A helical minibinder against a Legionella PAS domain

We started from a 72-residue helical minibinder, set against a PAS domain-containing protein from Legionella.

Target sequence: MATKISEMIVQEDIPAITINEEGIITQINERFQKVYGWEKQNLIGNPLFIIIPEEFHTAHDIGFSRFLKTEKPTLLGKPLALSIRHATGGTLPAEHTIYGEKNEGKWIFGALIKPMD

Starting binder: MSEAEEKLYRIFSKFVSNATRVVKEIAKTIDDYASGNIDKKEFDRLLIEKVVILNEHLVYFYLFVLAWLDEQ

Predicted starting complex, target first:
Amino acid sequence: MATKISEMIVQEDIPAITINEEGIITQINERFQKVYGWEKQNLIGNPLFIIIPEEFHTAHDIGFSRFLKTEKPTLLGKPLALSIRHATGGTLPAEHTIYGEKNEGKWIFGALIKPMD
Amino acid sequence: MSEAEEKLYRIFSKFVSNATRVVKEIAKTIDDYASGNIDKKEFDRLLIEKVVILNEHLVYFYLFVLAWLDEQ
């Protein structure tokens, strides 16, 4: 049976990205590349911070670390209006919906990042 | 003042500073449109961009407040 995150990454209607519990980008779909300008070879294996505007790096790190420690899914599954960094350096508004799945004691996270035109 | 209270004060002060800055930027964007200095397309783009940045600061402050309440 396909997982929520596996379904997110194979669909091409909405930009999608996955990360592991170390905060390293593991997958992006083609829509993500087209909309935000990132290419897989320049993104996969890099920290998620590369797509987060710098002013939010510290807050994100704190929030991510807290989730891993507490496993309280306060904002998971809820659409959030947050920013994303385009490959050319600009900041864009987007609707983020974030999911997490724990498999064999390890977390995988996926996000749908829908542009707000 | 305790270490925890100093942290709360610092986090709140930073949120207030960031929120105030972005609110002023929104006000200027509105003024620029009303004065004819930017057109509707640029106004719409700047408005949503800045409102989302303001919302993002609030989201992170909200998460801090929830963590603070859990520690009480």
């Amino acid at each position: 049976m396909a997982t929520k995150i596996s379904e997110m990454i194979v669909q091409e209607d909405i930009p999608a990205i996955t990360i592991n519990e170390e905060g390293i980008i593991t997958q992006i779909n083609e829509r993500f590349q087209k909309v935000y300008g990132w290419e897989k070879q320049n993104l996969i294996g890099n920290p998620l911070f590369i797509i987060i505007p710098e002013e939010f790096h510290t807050a994100h790190d704190i929030g991510f670390s807290r989730f891993l420690k507490t496993e309280k899914p306060t904002l998971l599954g809820k659409p959030l209006a947050l920013s994303i960094r385009h490959a050319t350096g600009g900041t864009l508004p987007a609707e983020h919906t974030i999911y997490g799945e724990k498999n064999e004691g390890k977390w995988i996270f996926g996000a749908l990042i829908k542009p707000m035109d | 003042m305790s270490e925890a209270e100093e942290k709360l004060y610092r986090i709140f002060s930073k949120f207030v500073s960031n929120a105030t800055r972005v609110v002023k930027e929104i006000a200027k964007t509105i003024d620029d449109y009303a004065s004819g200095n930017i057109d509707k397309k640029e106004f719409d783009r700047l408005l949503i961009e800045k409102v989302v940045i303001l919302n993002e600061h609030l989201v992170y402050f909200y998460l801090f407040v929830l963590a603070w309440l859990d520690e009480q």

Every complex here was a computer model, and every outcome a prediction rather than a measurement.

The binder lay with its second helix across the target. At one end, its I48, V52, N55 and E56 met a patch that included the target's A81–S83 strand. In the middle, its H57 and Y60 faced the target helix carrying F56, while R21 reached over from the binder's first helix to target E55. At the far end, the binder met target R66, K72, T74 and L75. Each step made substitutions in the best design so far, the parent, and was judged against it.

Step 1. We began with H57L. The histidine had hydrogen-bonded to target E55 and rested against target F56. After H57L, predicted affinity was far lower, and the model could no longer place the binder reliably. Leucine cannot donate a side-chain hydrogen bond, which probably mattered beside that carboxylate.

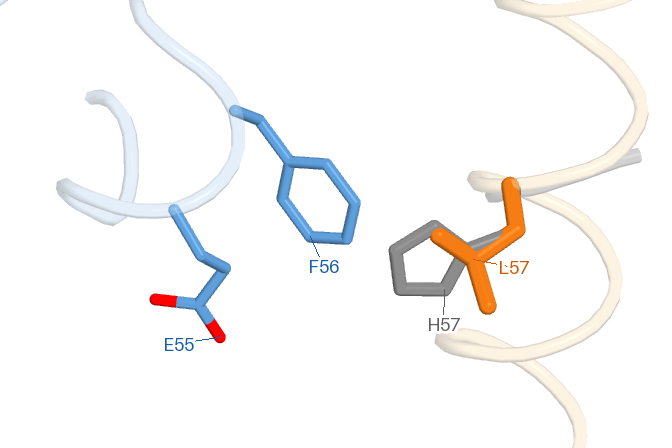
H57L beside target E55 and F56, with the old side chain gray, the new one orange and target residues blue. Dashes in these pictures mark polar contacts in a single prediction; the text follows the consensus of the predictions, so the two can differ.

Step 2. Next came E56Q/L63P. The glutamate had touched target F56 and L82 and hydrogen-bonded to both the backbone and side chain of target S83; the leucine had lain against target T74 and L75. The pair greatly weakened predicted binding. Q56 lost the bond to the serine side chain and P63 lost T74, although binder V59 and Y62 picked up contacts nearby. A helix-breaking proline was the natural suspect, but neither substitution was tried alone.

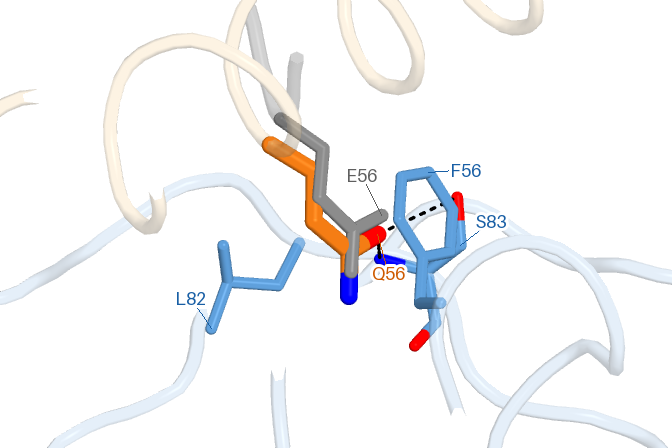
E56Q with target F56, L82 and S83.

Step 3. I48T/E56R replaced an isoleucine touching target M116, along with that same glutamate by target S83. Under these substitutions, computed affinity moved sharply downward, and no dependable pose emerged. A long, positive arginine may have fitted poorly against the strand, or threonine may have given up useful nonpolar surface; we could not separate the two.

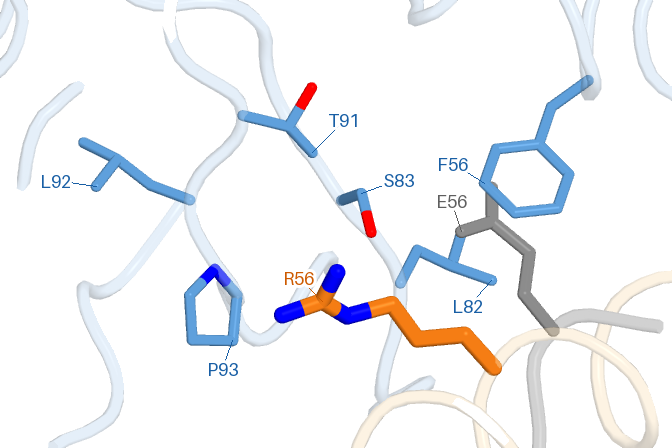
E56R among target F56, L82, S83, T91 and P93.

Step 4. T20S changed a first-helix threonine that had no lasting contact with the target. With T20S introduced, predicted affinity held about steady. Serine made no lasting contact either, so the missing methyl group apparently mattered little. The starting design remained the parent.

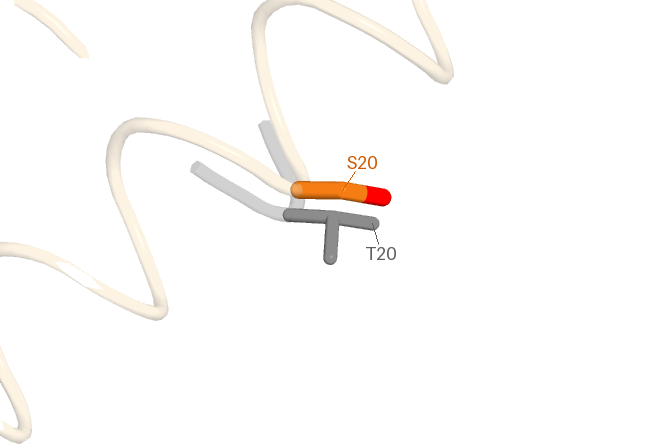
T20S, with no target residue near enough to be drawn.

Step 5. V52T altered a valine nestled among target A81, L82, P93 and M116. After V52T, the binder showed a loss in predicted affinity relative to the parent. Threonine kept the other neighbors but lost M116. Since the two side chains are nearly the same shape, the likely cost was putting a hydroxyl into a nonpolar patch.

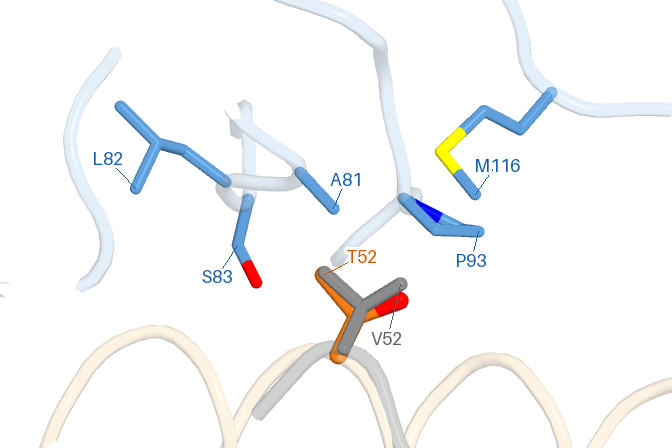
V52T among target A81, L82, P93 and M116.

Step 6. E56S/D70E changed the glutamate bonded to target S83 and an aspartate paired with target K72. Predicted binding improved, and this became the parent. S56 kept target F56 and the S83 backbone bond, giving up L82 and the side-chain bond. E70 formed salt bridges with both K72 and R66 of the target, while binder E71 let go of R66. Binder I48, I53 and H57 gained packing against target P93, T91 and E55, respectively. Perhaps serine let the helix settle closer while glutamate reached farther, but this step could not divide the credit.

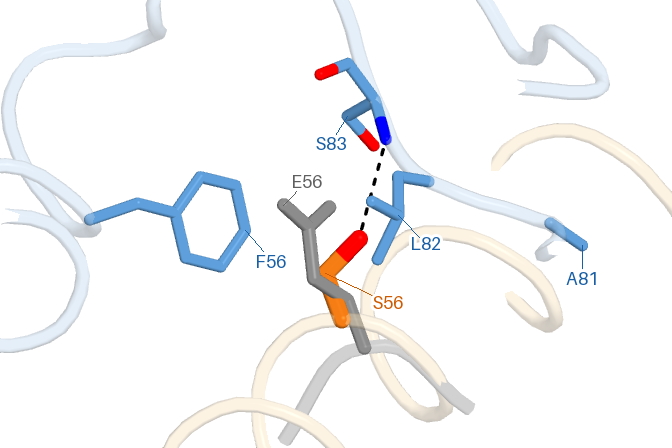
E56S with target F56, A81, L82 and S83.

Step 7. H57N changed the histidine that bonded to target E55 and pressed against E55 and F56. After H57N, predicted affinity was lower. Asparagine still touched F56 but made no bond to E55. Taken with the leucine result, this suggested that the site needed a hydrogen-bond donor with histidine's reach and shape.

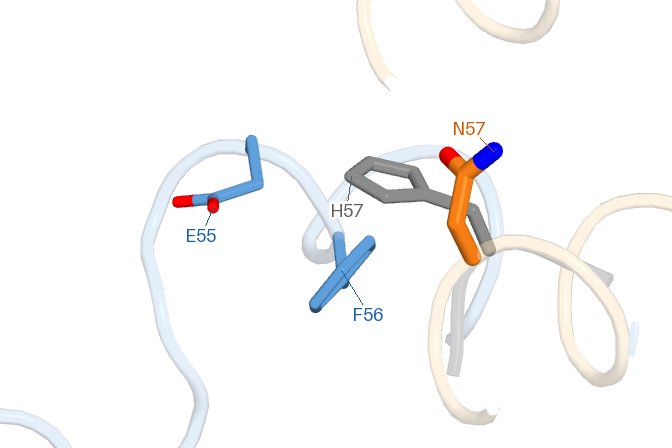
H57N beside target E55 and F56.

Step 8. I53A trimmed an isoleucine that rested on target T91. The substitution weakened modeled binding. Alanine lost T91 and only grazed target F56 and S83, so a lone methyl group probably left too much space unfilled.

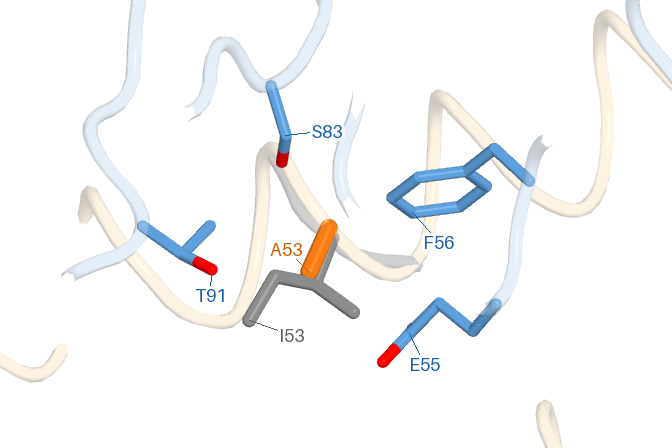
I53A near target E55, F56, S83 and T91.

Step 9. L63Q replaced a leucine that, in this parent, lay against target G63 and L75. Under L63Q, predicted affinity moved downward. Glutamine kept L75 and hydrogen-bonded to target T74, but left G63. Binder Y62 lost T74, while binder I11 found target I62. Glycine leaves a hollow on a helix surface, and the new bond apparently did not repay the loss of a nonpolar side chain there.

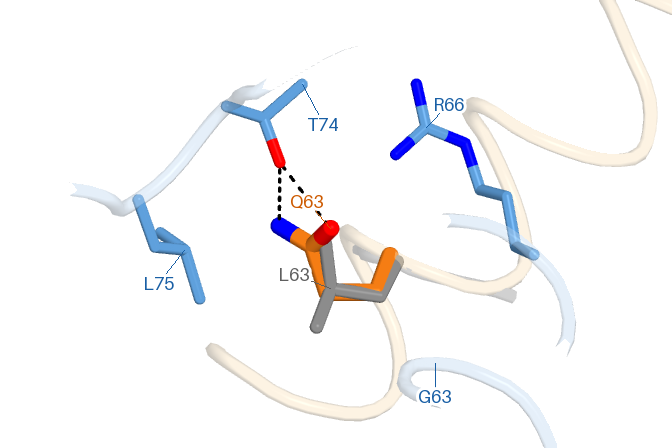
L63Q with target G63, R66, T74 and L75.

Step 10. F64L exchanged a phenylalanine that touched target I62. With F64L introduced, predicted affinity rose, and we carried it forward alongside E56S/D70E. Leucine contacted both A59 and I62 of the target. Binder Y62 gained target L75, although binder A67 lost target R66. The smaller, branched side chain probably fitted the target helix better than the rigid ring had.

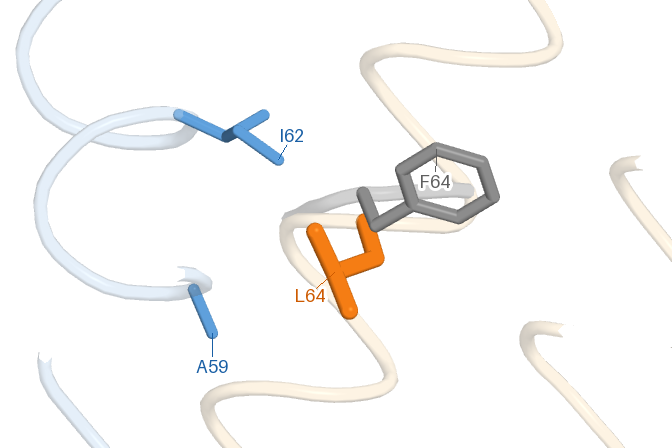
F64L against target A59 and I62.

Step 11. Y60Q/L66E replaced a tyrosine spanning target F56, A59 and H60, and a leucine against target R66 and T74. Afterward the binder showed a large loss in predicted affinity relative to the parent. Q60 retained only A59. E66 made a salt bridge to R66 and a hydrogen bond to T74, but binder Y62 and L63 lost target L75 and G63, respectively. Lost packing plausibly outweighed the new polar contacts, though the blame could not be assigned to either substitution.

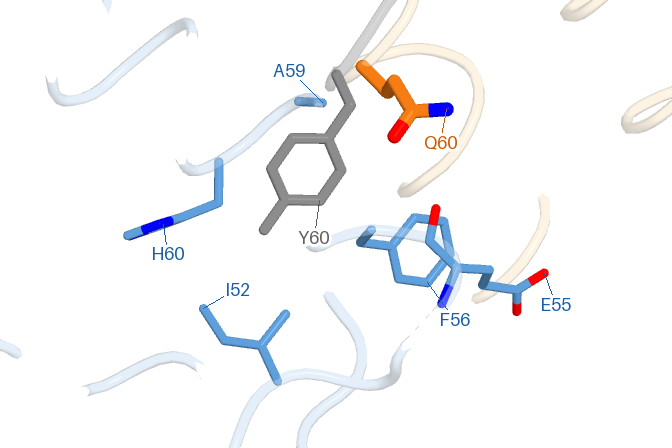
Y60Q with target I52, F56, A59 and H60.

Step 12. V52L/Y60L enlarged the valine in the target's patch around L82 and P93, and replaced the tyrosine lying across target F56, A59 and H60. Predicted binding deteriorated severely, leaving no trustworthy pose to inspect. Crowding at 52 and loss of the ring at 60 were both possible explanations.

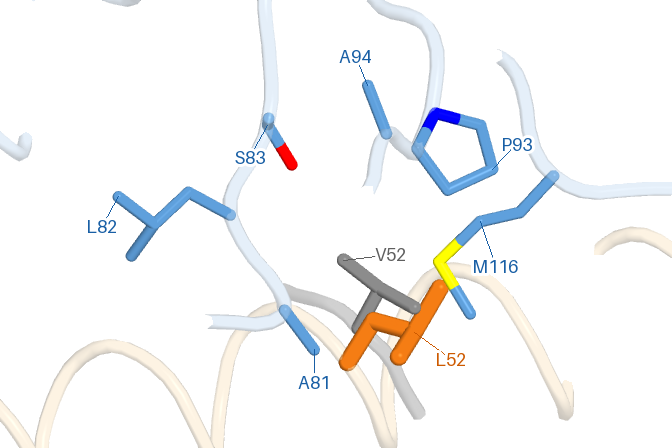
V52L among target A81, L82, P93 and M116.

Step 13. V59A shortened a valine that leaned on target L82. After V59A, computed affinity was lower. Alanine merely brushed target L80 and L82, suggesting that valine's branches had been needed to reach this leucine-rich surface.

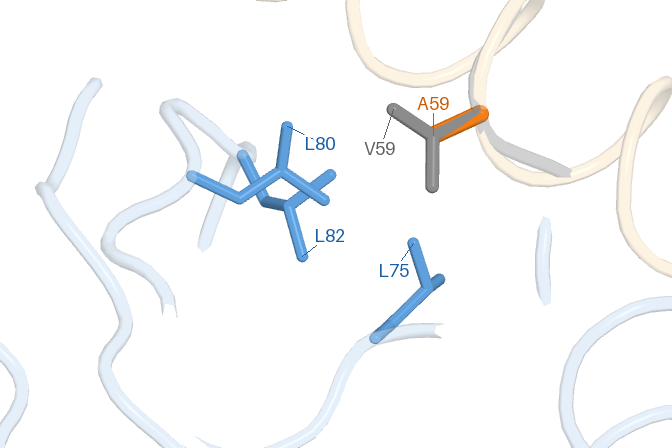
V59A near target L75, L80 and L82.

Step 14. S56E restored the original glutamate in place of the serine that touched target F56 and bonded to the target's S83 backbone. It weakened predicted binding. Glutamate regained L82 and the bond to the S83 side chain, but binder I53, L63 and L64 lost target T91, G63 and A59, respectively. So serine itself was favored in this background, probably because the longer residue made its local contacts at the expense of the whole helix's fit.

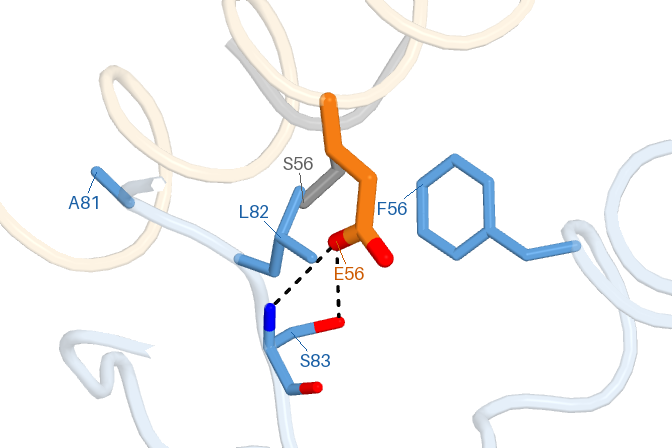
S56E with target F56, A81, L82 and S83.

Step 15. Y60L, on its own, replaced the tyrosine that covered target F56, A59 and H60. Under Y60L, predicted affinity moved steeply downward, and the model found no convincing placement. Nonpolar character was evidently not enough; the site probably needed the broad aromatic ring. This substitution could also have accounted for step 12, which left V52L unjudged.

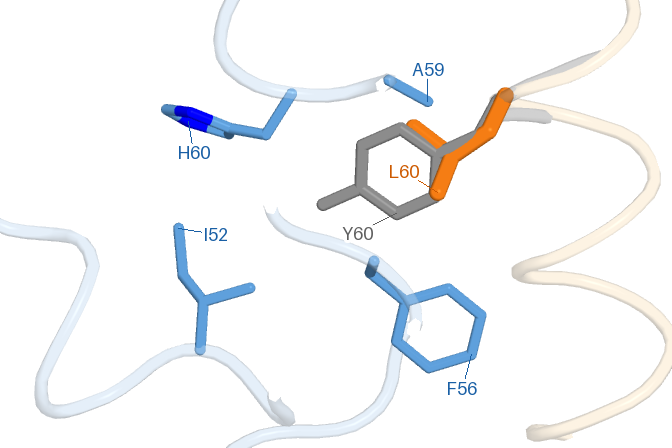
Y60L with target I52, F56, A59 and H60.

Step 16. E70I removed the glutamate that lay against target R66 and formed salt bridges with it and target K72. With E70I introduced, predicted affinity fell. Isoleucine touched target R66 and T70, but could not pair with either positive charge, which was the likely cost.

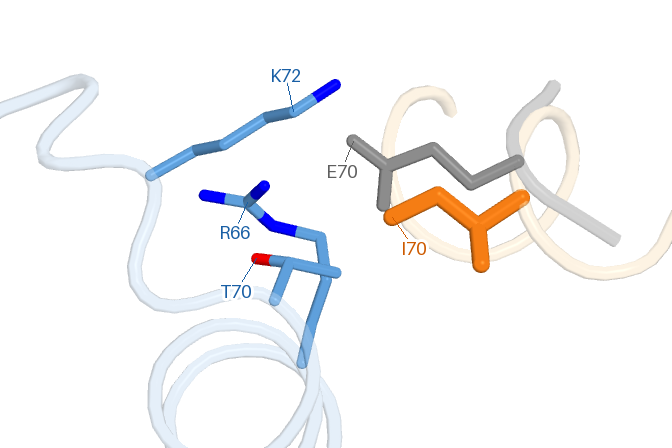
E70I near target R66, T70 and K72.

Step 17. L63K changed the leucine seated against target G63 and L75. After L63K, the binder showed a large loss in predicted affinity relative to the parent, and its position became uncertain. Lysine would have brought a positive charge into a nonpolar spot near target R66. As with glutamine, the site seemed to disfavor a polar side chain.

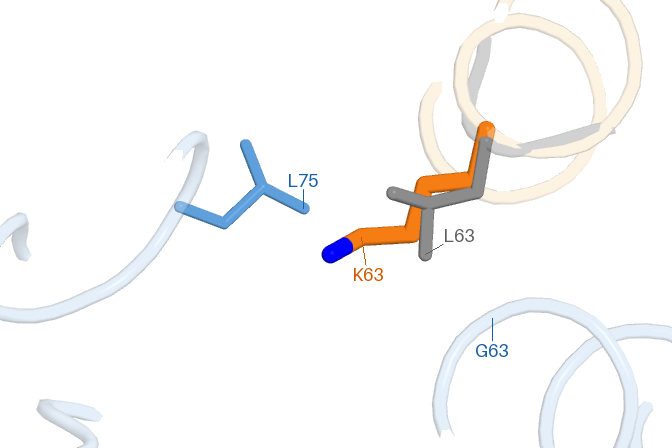
L63K laid onto the parent's pose, with target G63 and L75.

Step 18. I53V took one carbon from the isoleucine resting on target T91. Predicted binding remained comparable, and we kept the parent. Valine made only glancing contact with target E55, F56, S83 and T91. The contacts did little to explain why it was tolerated when alanine was not, though its branched bulk may have sufficed.

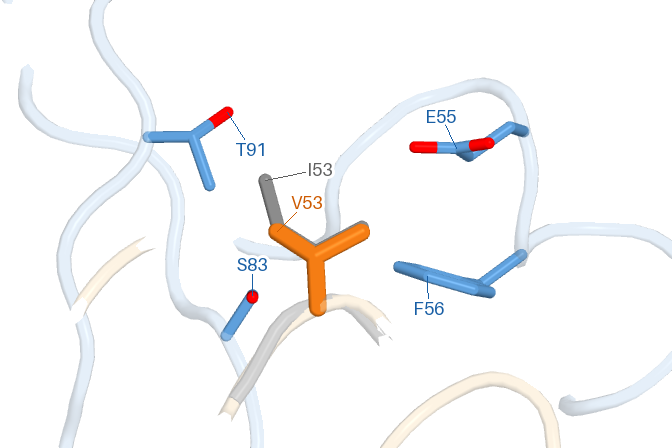
I53V near target E55, F56, S83 and T91.

Step 19. L66M replaced the leucine lying against target R66 and T74. After L66M, predicted affinity was lower. Methionine only skimmed T74; binder L63 also lost target G63, and binder E70 lost its salt bridge to target K72. The flexible, unbranched chain may have seated this end of the helix less firmly.

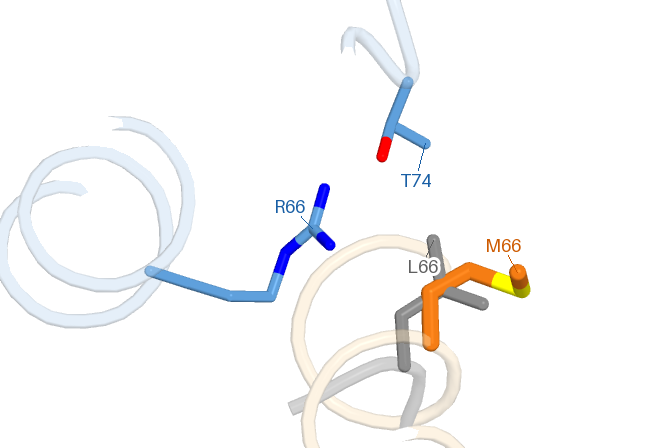
L66M beside target R66 and T74.

The best design overall was the one from step 10, carrying E56S/F64L/D70E. It was predicted to bind far better than the start, with a confidently modeled interface.

Final binder: MSEAEEKLYRIFSKFVSNATRVVKEIAKTIDDYASGNIDKKEFDRLLIEKVVILNSHLVYFYLLVLAWLEEQ

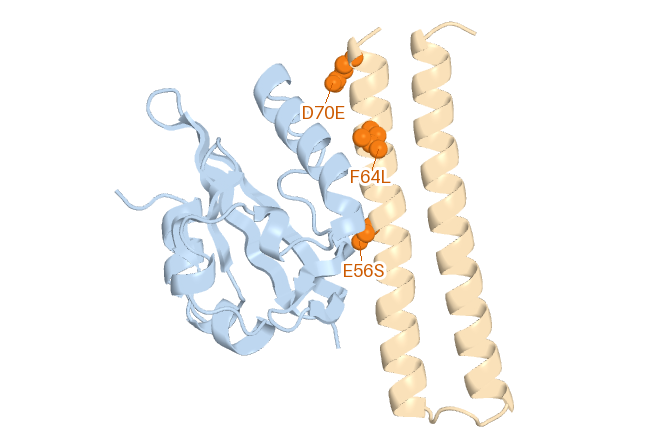
The final complex, with the target pale blue, the binder pale orange and the side chains that differ from the start as orange spheres.

So what did this target want? The predictions favored a closely seated helix with the binder's Y60 and H57 at its center: a broad aromatic across target F56, A59 and H60, and a histidine bonding to target E55. Around them they favored nonpolar side chains of the right size, with valine at binder positions 52 and 59 by target L82, isoleucine or valine at 53, and leucine at 63, 64 and 66. A small serine suited binder position 56, against the S83 backbone, and an acid suited 70, by target R66 and K72. Binder R21 and N55 kept their polar contacts but were never varied.

The things to avoid, on these predictions, were polar groups at binder positions 52 and 63, alanine at 53 or 59, methionine at 66, and loss of the ring at 60, the histidine at 57 or the charge at 70. An extra hydrogen bond was no bargain when it came with lost packing along the helix.